# A nanobody against the hydrogenase maturation factor HypA

The target was HypA from Thermoanaerobaculaceae: MHETSIALEILKTSETVLAQHGGSRILRVKVAVGELSAVEPELLRYAWEAVTVGGPAEGSRLEVDFLPARQFCPTCGPVARAPGAWVPLCLSCGAPLLVEGGNELDLVQVEFEVDGEKP

The starting nanobody, numbered sequentially along its chain: EVQLAESGGGLVEPGGSLRLSCAASGRDVKIDRMGWGRQAPGKQRELVATITSGGGTDYVDSVKGRFTISRDNAKNTVYLQMNSLKPEDTAVYYCNADWWSGKRYTLFSWGQGTQVTVSS

Predicted starting complex, target first:
């Protein structure tokens, strides 16, 4: 249900964009999803197939960019980390690390079809 | 597909200036509107400035009078001149473009971003 609700939100936004630009059919939608959002990308893609049936996005592809959360040191700046690996302290100076990002749910790109070329 | 390549970011003191540039390239595409967005830590990405192929510009209020967008249509390159920089301008700056390929229109093609940091 979590992924289904998110897919419906993405669809609503995508259809609004389609209407605002006079598009006839959505071909592809790209979203960025953060590591901390608790969204499973594969389940989100399956939910997309279900919620788009019968509408202008039916048959469209949902592309999902998975964005890891970032850690940074207030003194030393950003810290490289492996996805899923959490480091509590900066390896350079020992300061506690802060967390940035990971809560993204963003509509990044929409590709749609229109009649003729727009000027 | 369109590829966007940003450059010009860096660390600058308050009151300083930076010039960002972004080249758009792609096979069999017609670049339409270009622009810049930014994303500060913990915030949603926001559009900062846009420019049409005919040269019409629009800016978010917080940068009016300080930032200037321009483009070179022959090179499909967009520029952002950022003057009188403030700490609140600190963000990753993303180039964006809309474009045609045949009957297909793509909104919100974004680059990978360039960091701008304003601090003393």
């Amino acid at each position: 249900m979590h992924e289904t609700s998110i897919a419906l939100e993405i669809l609503k936004t995508s259809e609004t964009v389609l209407a605002q630009h006079g598009g006839s059919r959505i071909l592809r939608v790209k979203v960025a999803v953060g590591e901390l959002s608790a969204v499973e990308p594969e389940l989100l893609r399956y939910a997309w197939e279900a919620v788009t049936v019968g509408g202008p996005a039916e048959g469209s592809r949902l592309e999902v960019d998975f964005l890891p959360a970032r850690q940074f040191c207030p003194t030393c700046g950003p810290v490289a980390r492996a996805p899923g690996a959490w480091v509590p302290l900066c390896l350079s100076c020992g300061a506690p690390l802060l967390v940035e990002g990971g809560n993204e749910l963003d509509l990044v790109q929409v590709e749609f079809e229109v009649d003729g070329e727009k000027p | 597909e369109v590829q966007l390549a940003e450059s010009g970011g860096g660390l600058v003191e308050p009151g300083g200036s930076l010039r960002l540039s972004c080249a758009a390239s792609g096979r069999d595409v017609k670049i339409d509107r270009m622009g810049w967005g930014r994303q500060a830590p913990g915030k949603q990405r926001e559009l900062v400035a846009t420019i049409t192929s005919g040269g019409g510009t629009d800016y978010v209020d917080s940068v009016k009078g300080r930032f200037t967008i321009s483009r070179d249509n022959a090179k499909n390159t967009v520029y952002l001149q950022m003057n009188s920089l403030k700490p609140e301008d600190t963000a990753v700056y993303y180039c964006n473009a809309d474009w045609w390929s045949g009957k297909r229109y793509t909104l919100f093609s974004w680059g990978q971003g360039t960091q701008v940091t304003v601090s003393s």

All structures and effects on binding here were computed, not measured, and reflect how a structure prediction model rated each interface.

## CDR3 and neighboring CDR1

Round 1 tried D98L, and predicted affinity was lower than for the starting design, the first reference. Binder D98 had made no consistent target contact, and the variant could not be placed reliably, so the contacts offered no explanation.

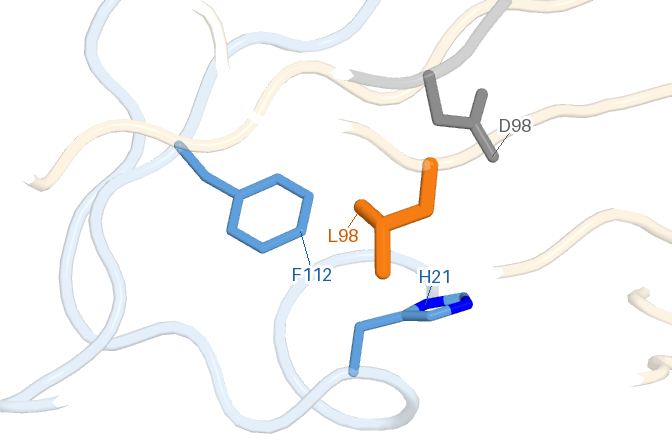
D98L near target H21 and F112, with the old side chain gray, the new one orange and target residues blue. The close-ups each come from a single predicted structure, whose polar contacts are dashed; the text goes by what most predictions agree on, which may be fewer bonds.

Round 2, T106S, was superior by the score and became the reference. The threonine had packed against target Q109, whereas serine only grazed target Q109, V110 and E111. Binder W100 also reached target P119, so dropping a methyl group may have let the loop settle differently.

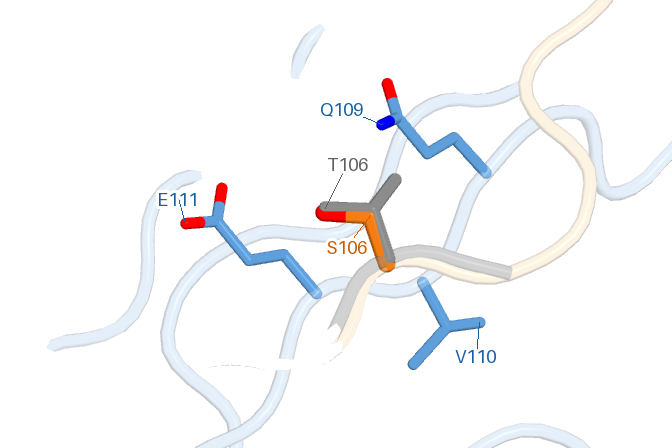
T106S with target Q109, V110 and E111.

Round 3, L107I, was expected to be a weaker binder. The leucine had rested on target H21 and F112 and paired its backbone with target V110. Isoleucine gave no dependable pose; its branch near the backbone perhaps fitted that spot poorly.

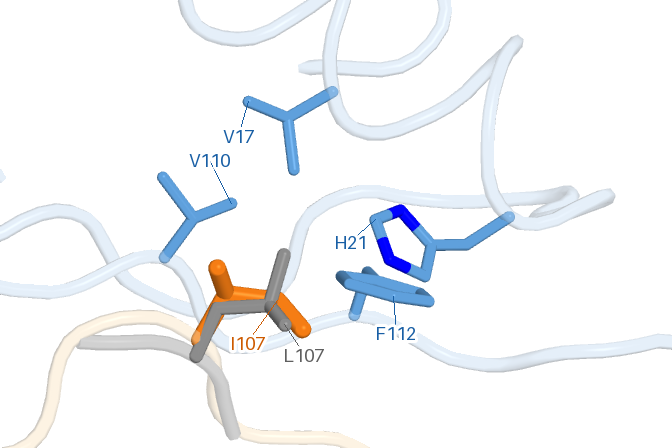
L107I with target V17, H21, V110 and F112.

In round 4, R33E in CDR1 left predicted affinity much lower. The arginine had no stable target contact and the variant's placement was uncertain, leaving the cost of this charge reversal unexplained.

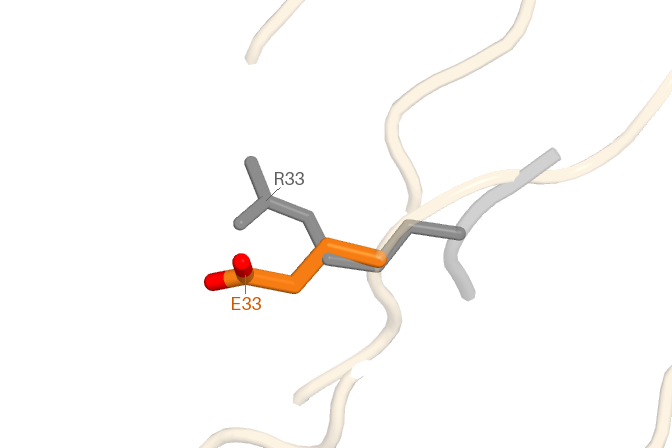
R33E, with no target residue close enough to draw.

## CDR3 along the target strand

Round 5 combined Y105E + S106L, was far superior by the score, and became the reference. Binder Y105 had packed on target F112 and paired backbones with it. The pose now shifted: binder L106 took over that pairing and packed on target F112 and V114, while binder E105 lay near the like-charged target E113. Binder R33 and D98 engaged target H21, and binder S101 hydrogen-bonded to target E111.

CDR3 had apparently slid by one residue, putting leucine against a hydrophobic patch. Neither substitution could be credited alone.

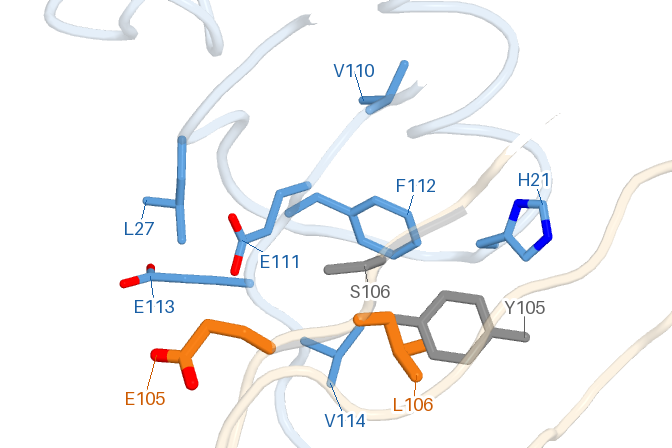
Y105E + S106L with target residues including E111, F112, E113 and V114.

With W100P + F108K in round 6, predicted affinity was far lower. Binder W100 had covered target V114, E117, K118 and P119. Binder F108 had packed on target V17 and H21 and paired backbones with target V110, much as binder L107 did before the shift. No reliable pose emerged, plausibly because two aromatic anchors went at once.

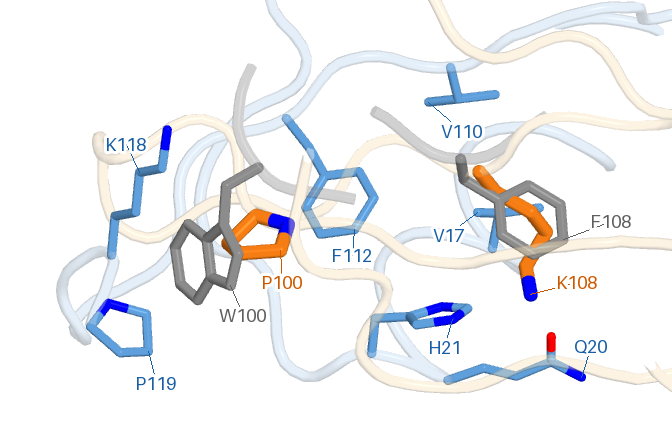
W100P + F108K laid onto the earlier pose, with target residues including V17, H21, K118 and P119.

Round 7, R33N + E105Y, was expected to be a much weaker binder. Asparagine lost the arginine's contacts with target Q20 and H21. Tyrosine reclaimed the packing and backbone pairing with target F112, while binder S101 let go of target E111, and binder K103 and R104 left target E117. This suggested a slip toward the old register, though the two substitutions' effects were not separated.

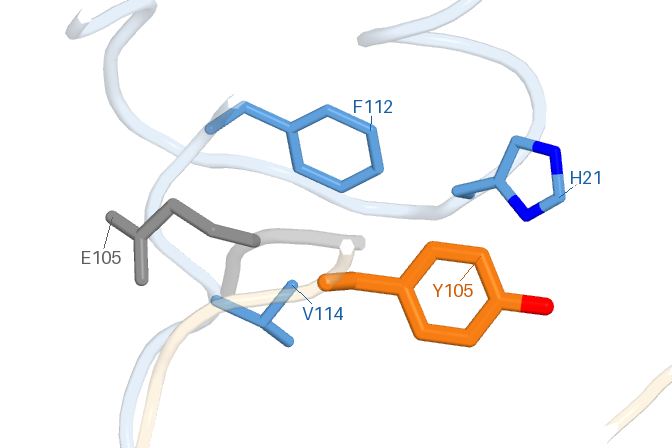
E105Y with target H21, F112 and V114, the old binder laid onto the new pose.

Round 8 retried L107I; predicted affinity was higher, and this became the reference. Both side chains packed on target Q109 and E111. Binder S109 gained packing on target Q109 and a hydrogen bond to the target V108 backbone, and binder W110 reached target T13, although binder R33 left target H21. Unlike in round 3, the position now lay over the strand's polar face, where isoleucine's preference for extended backbone may have helped.

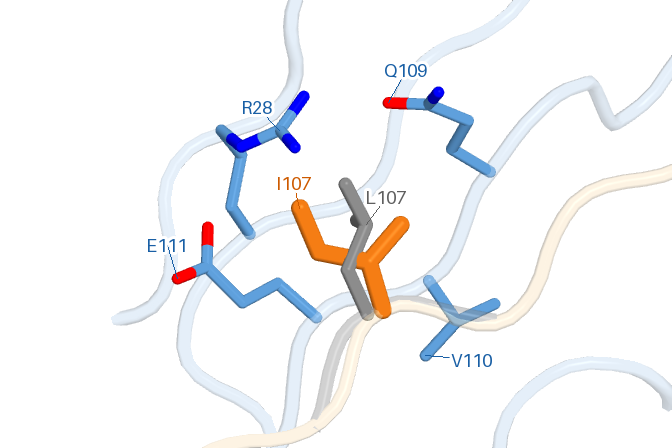
L107I with target R28, Q109, V110 and E111.

Round 9, S109T, was about level by the score, so the reference stayed. Threonine still packed on target Q109 but lacked the hydrogen bond to target V108. Binder K30 picked up target K118 and P119, with no net benefit.

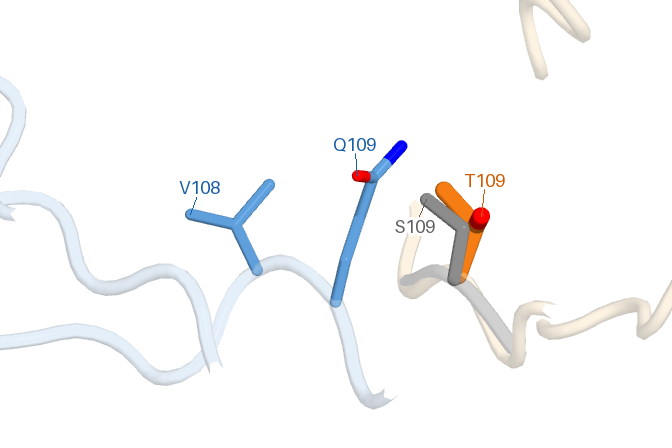
S109T with target V108 and Q109.

Round 10's E105M was inferior by the score. Methionine kept the glutamate's packing on target L27 and replaced the like-charge pairing with packing on target E113, which looked attractive locally. However, binder S109 lost its bond to target V108 and its packing on target Q109, hydrogen-bonding to the latter instead, and binder W110 left target T13. Glutamate may have held the strand in better alignment.

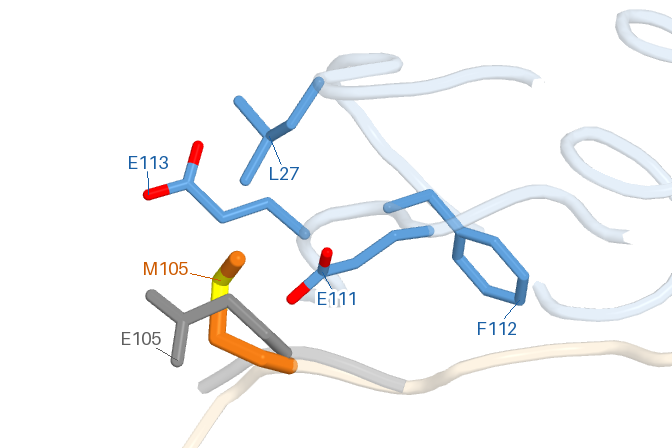
E105M with target L27, E111, F112 and E113.

After L106I in round 11, predicted affinity was essentially unchanged, and leucine stayed. Isoleucine preserved the backbone pairing with target F112 and the packing on target F112 and V114, suggesting this patch accepted either shape.

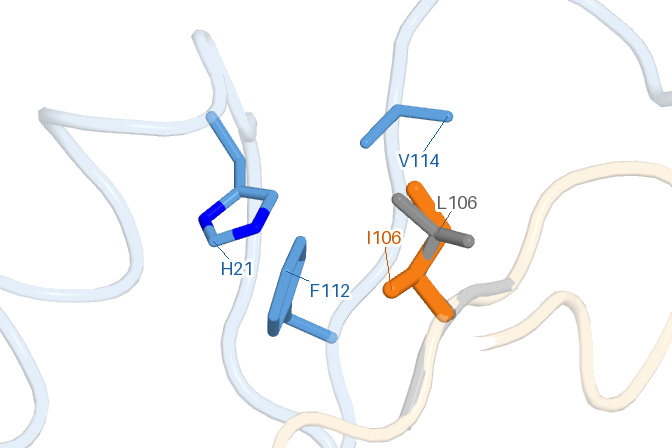
L106I with target H21, F112 and V114.

## CDR1 and CDR2

Round 12, R33E + S53I, was expected to be about as strong a binder as the reference, which was retained. Binder R33 had by now only brushed target Q20, and neither new residue, nor the original S53, made a lasting contact. The contrast with round 4 could have reflected the new pose or the accompanying substitution.

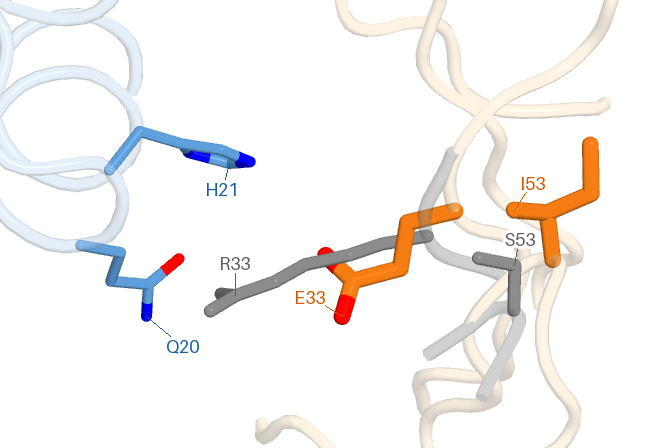
R33E + S53I near target Q20 and H21.

## CDR3 from base to tip

Round 13 tested S109N, with no appreciable change in predicted affinity, and was not adopted. Asparagine traded serine's hydrogen bond to target V108 for one to target Q109, on which it still packed.

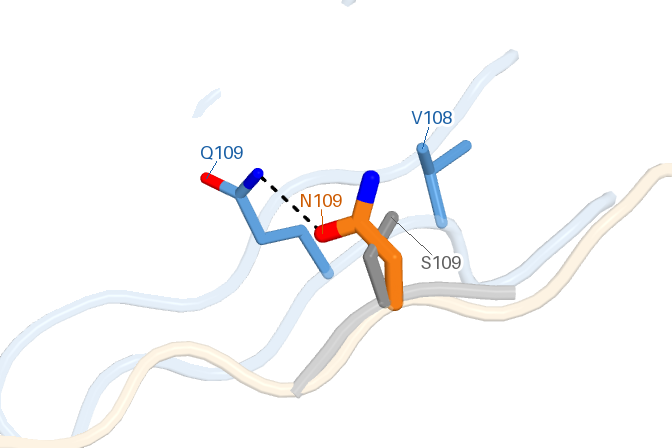
S109N with target V108 and Q109.

Round 14, I107G, was far inferior by the score. Isoleucine's packing on target Q109 and E111 dwindled to slight contact with target V108 and Q109. The hydrogen bonds from binder S101 to target E111 and binder S109 to target V108 also vanished. Glycine probably both removed surface and loosened the strand.

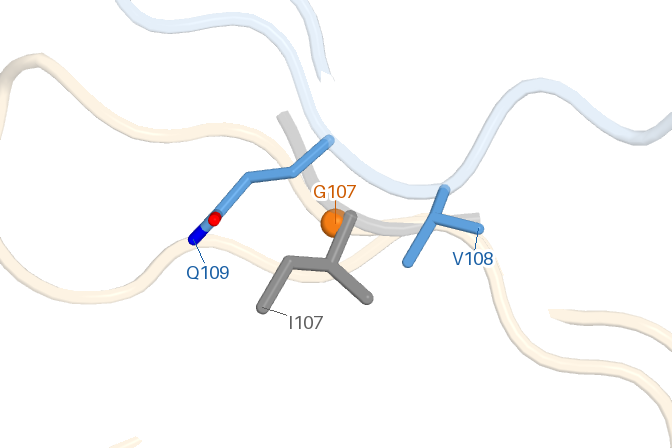
I107G with target V108 and Q109, the old binder laid onto the new pose.

For R104K + L106I in round 15, predicted affinity was about the same, and the reference stood. Lysine kept the backbone pairing with target V114 and the packing on target E117 but lacked arginine's salt bridge to E117. With isoleucine behaving as in round 11, that bridge seemed dispensable.

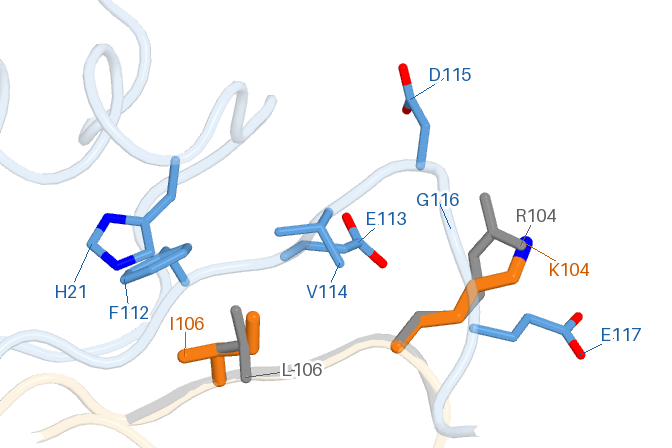
R104K + L106I with target residues including F112, V114 and E117.

Round 16, S101R, was expected to be a weaker binder. Serine's hydrogen bond to target E111 became a salt bridge with added packing, but arginine also approached the positive target R28. Binder S109 meanwhile shifted its contacts as in round 10. Repulsion or bulk may have outweighed the new bridge.

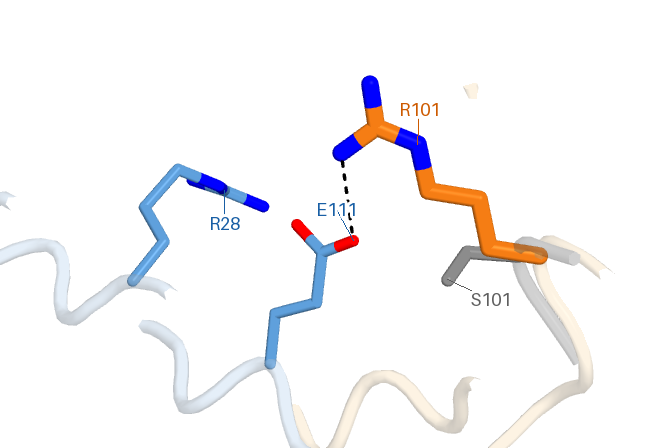
S101R with target R28 and E111.

S109A, in round 17, roughly tied with the reference by the score and was not kept. Alanine lost serine's hydrogen bond and hardly touched target V108 and Q109, while binder W110 added packing on target V108, Q109 and V110, possibly compensating.

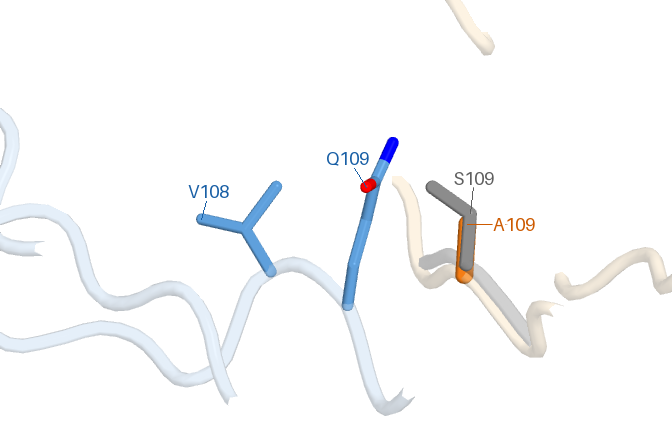
S109A with target V108 and Q109.

Round 18 paired W100R + R104G, and predicted affinity was much lower. Tryptophan's broad packing on target V114, E117, K118 and P119 shrank to one salt bridge with target E117. Glycine lost all of R104's contacts, including the backbone pairing with target V114. Binder K103 also released target E117 and K118, and binder S101 left target E111. The grip on the target's tail apparently unraveled, with neither substitution isolated as the cause.

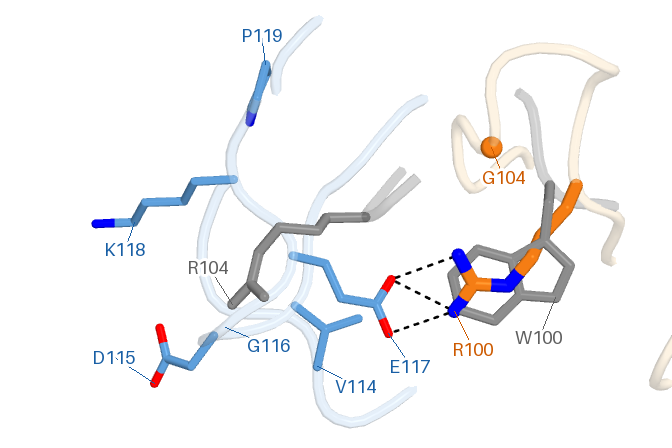
W100R + R104G with target residues including V114, E117, K118 and P119.

## The whole interface

The best design came from round 8 and carried Y105E + T106L + L107I relative to the start. Its interface was confidently modelled and its predicted affinity far higher.

Its sequence: EVQLAESGGGLVEPGGSLRLSCAASGRDVKIDRMGWGRQAPGKQRELVATITSGGGTDYVDSVKGRFTISRDNAKNTVYLQMNSLKPEDTAVYYCNADWWSGKRELIFSWGQGTQVTVSS

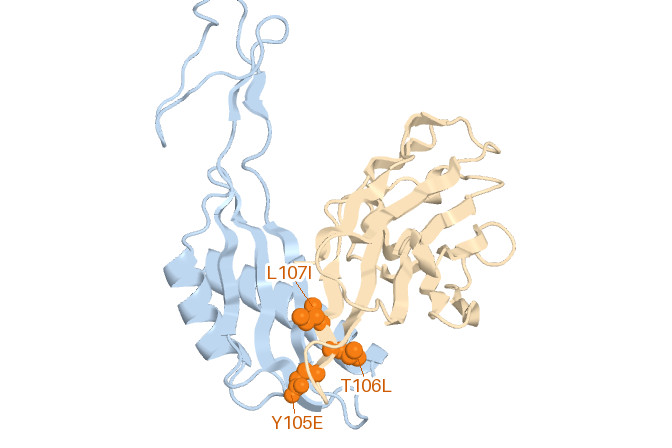
The final complex, with the target pale blue, the binder pale orange and side chains that differ from the start as orange spheres.

The predictions favored a binder that ran an extended strand along HypA, pairing the backbones of binder R104, L106, F108 and W110 with target V114, F112, V110 and V108, respectively. In that register, they favored leucine or isoleucine at binder 106 over the hydrophobic target F112 and V114, isoleucine at 107 across target Q109 and E111, and glutamate at 105 despite its like-charged neighbor. Small, polar binder S101 suited target E111, and binder D98 hydrogen-bonded to target H21.

Aromatic side chains appeared to anchor the flanks, binder F108 on the target helix and binder W100 on the tail, though both were changed only in pairs. Binder 109 tolerated serine, threonine, asparagine or alanine, and 104 accepted lysine.

The predictions argued against glycine at binder 107, methionine at 105 and arginine at 101 beside target R28. They also disfavored the combinations that restored binder Y105 or removed binder W100.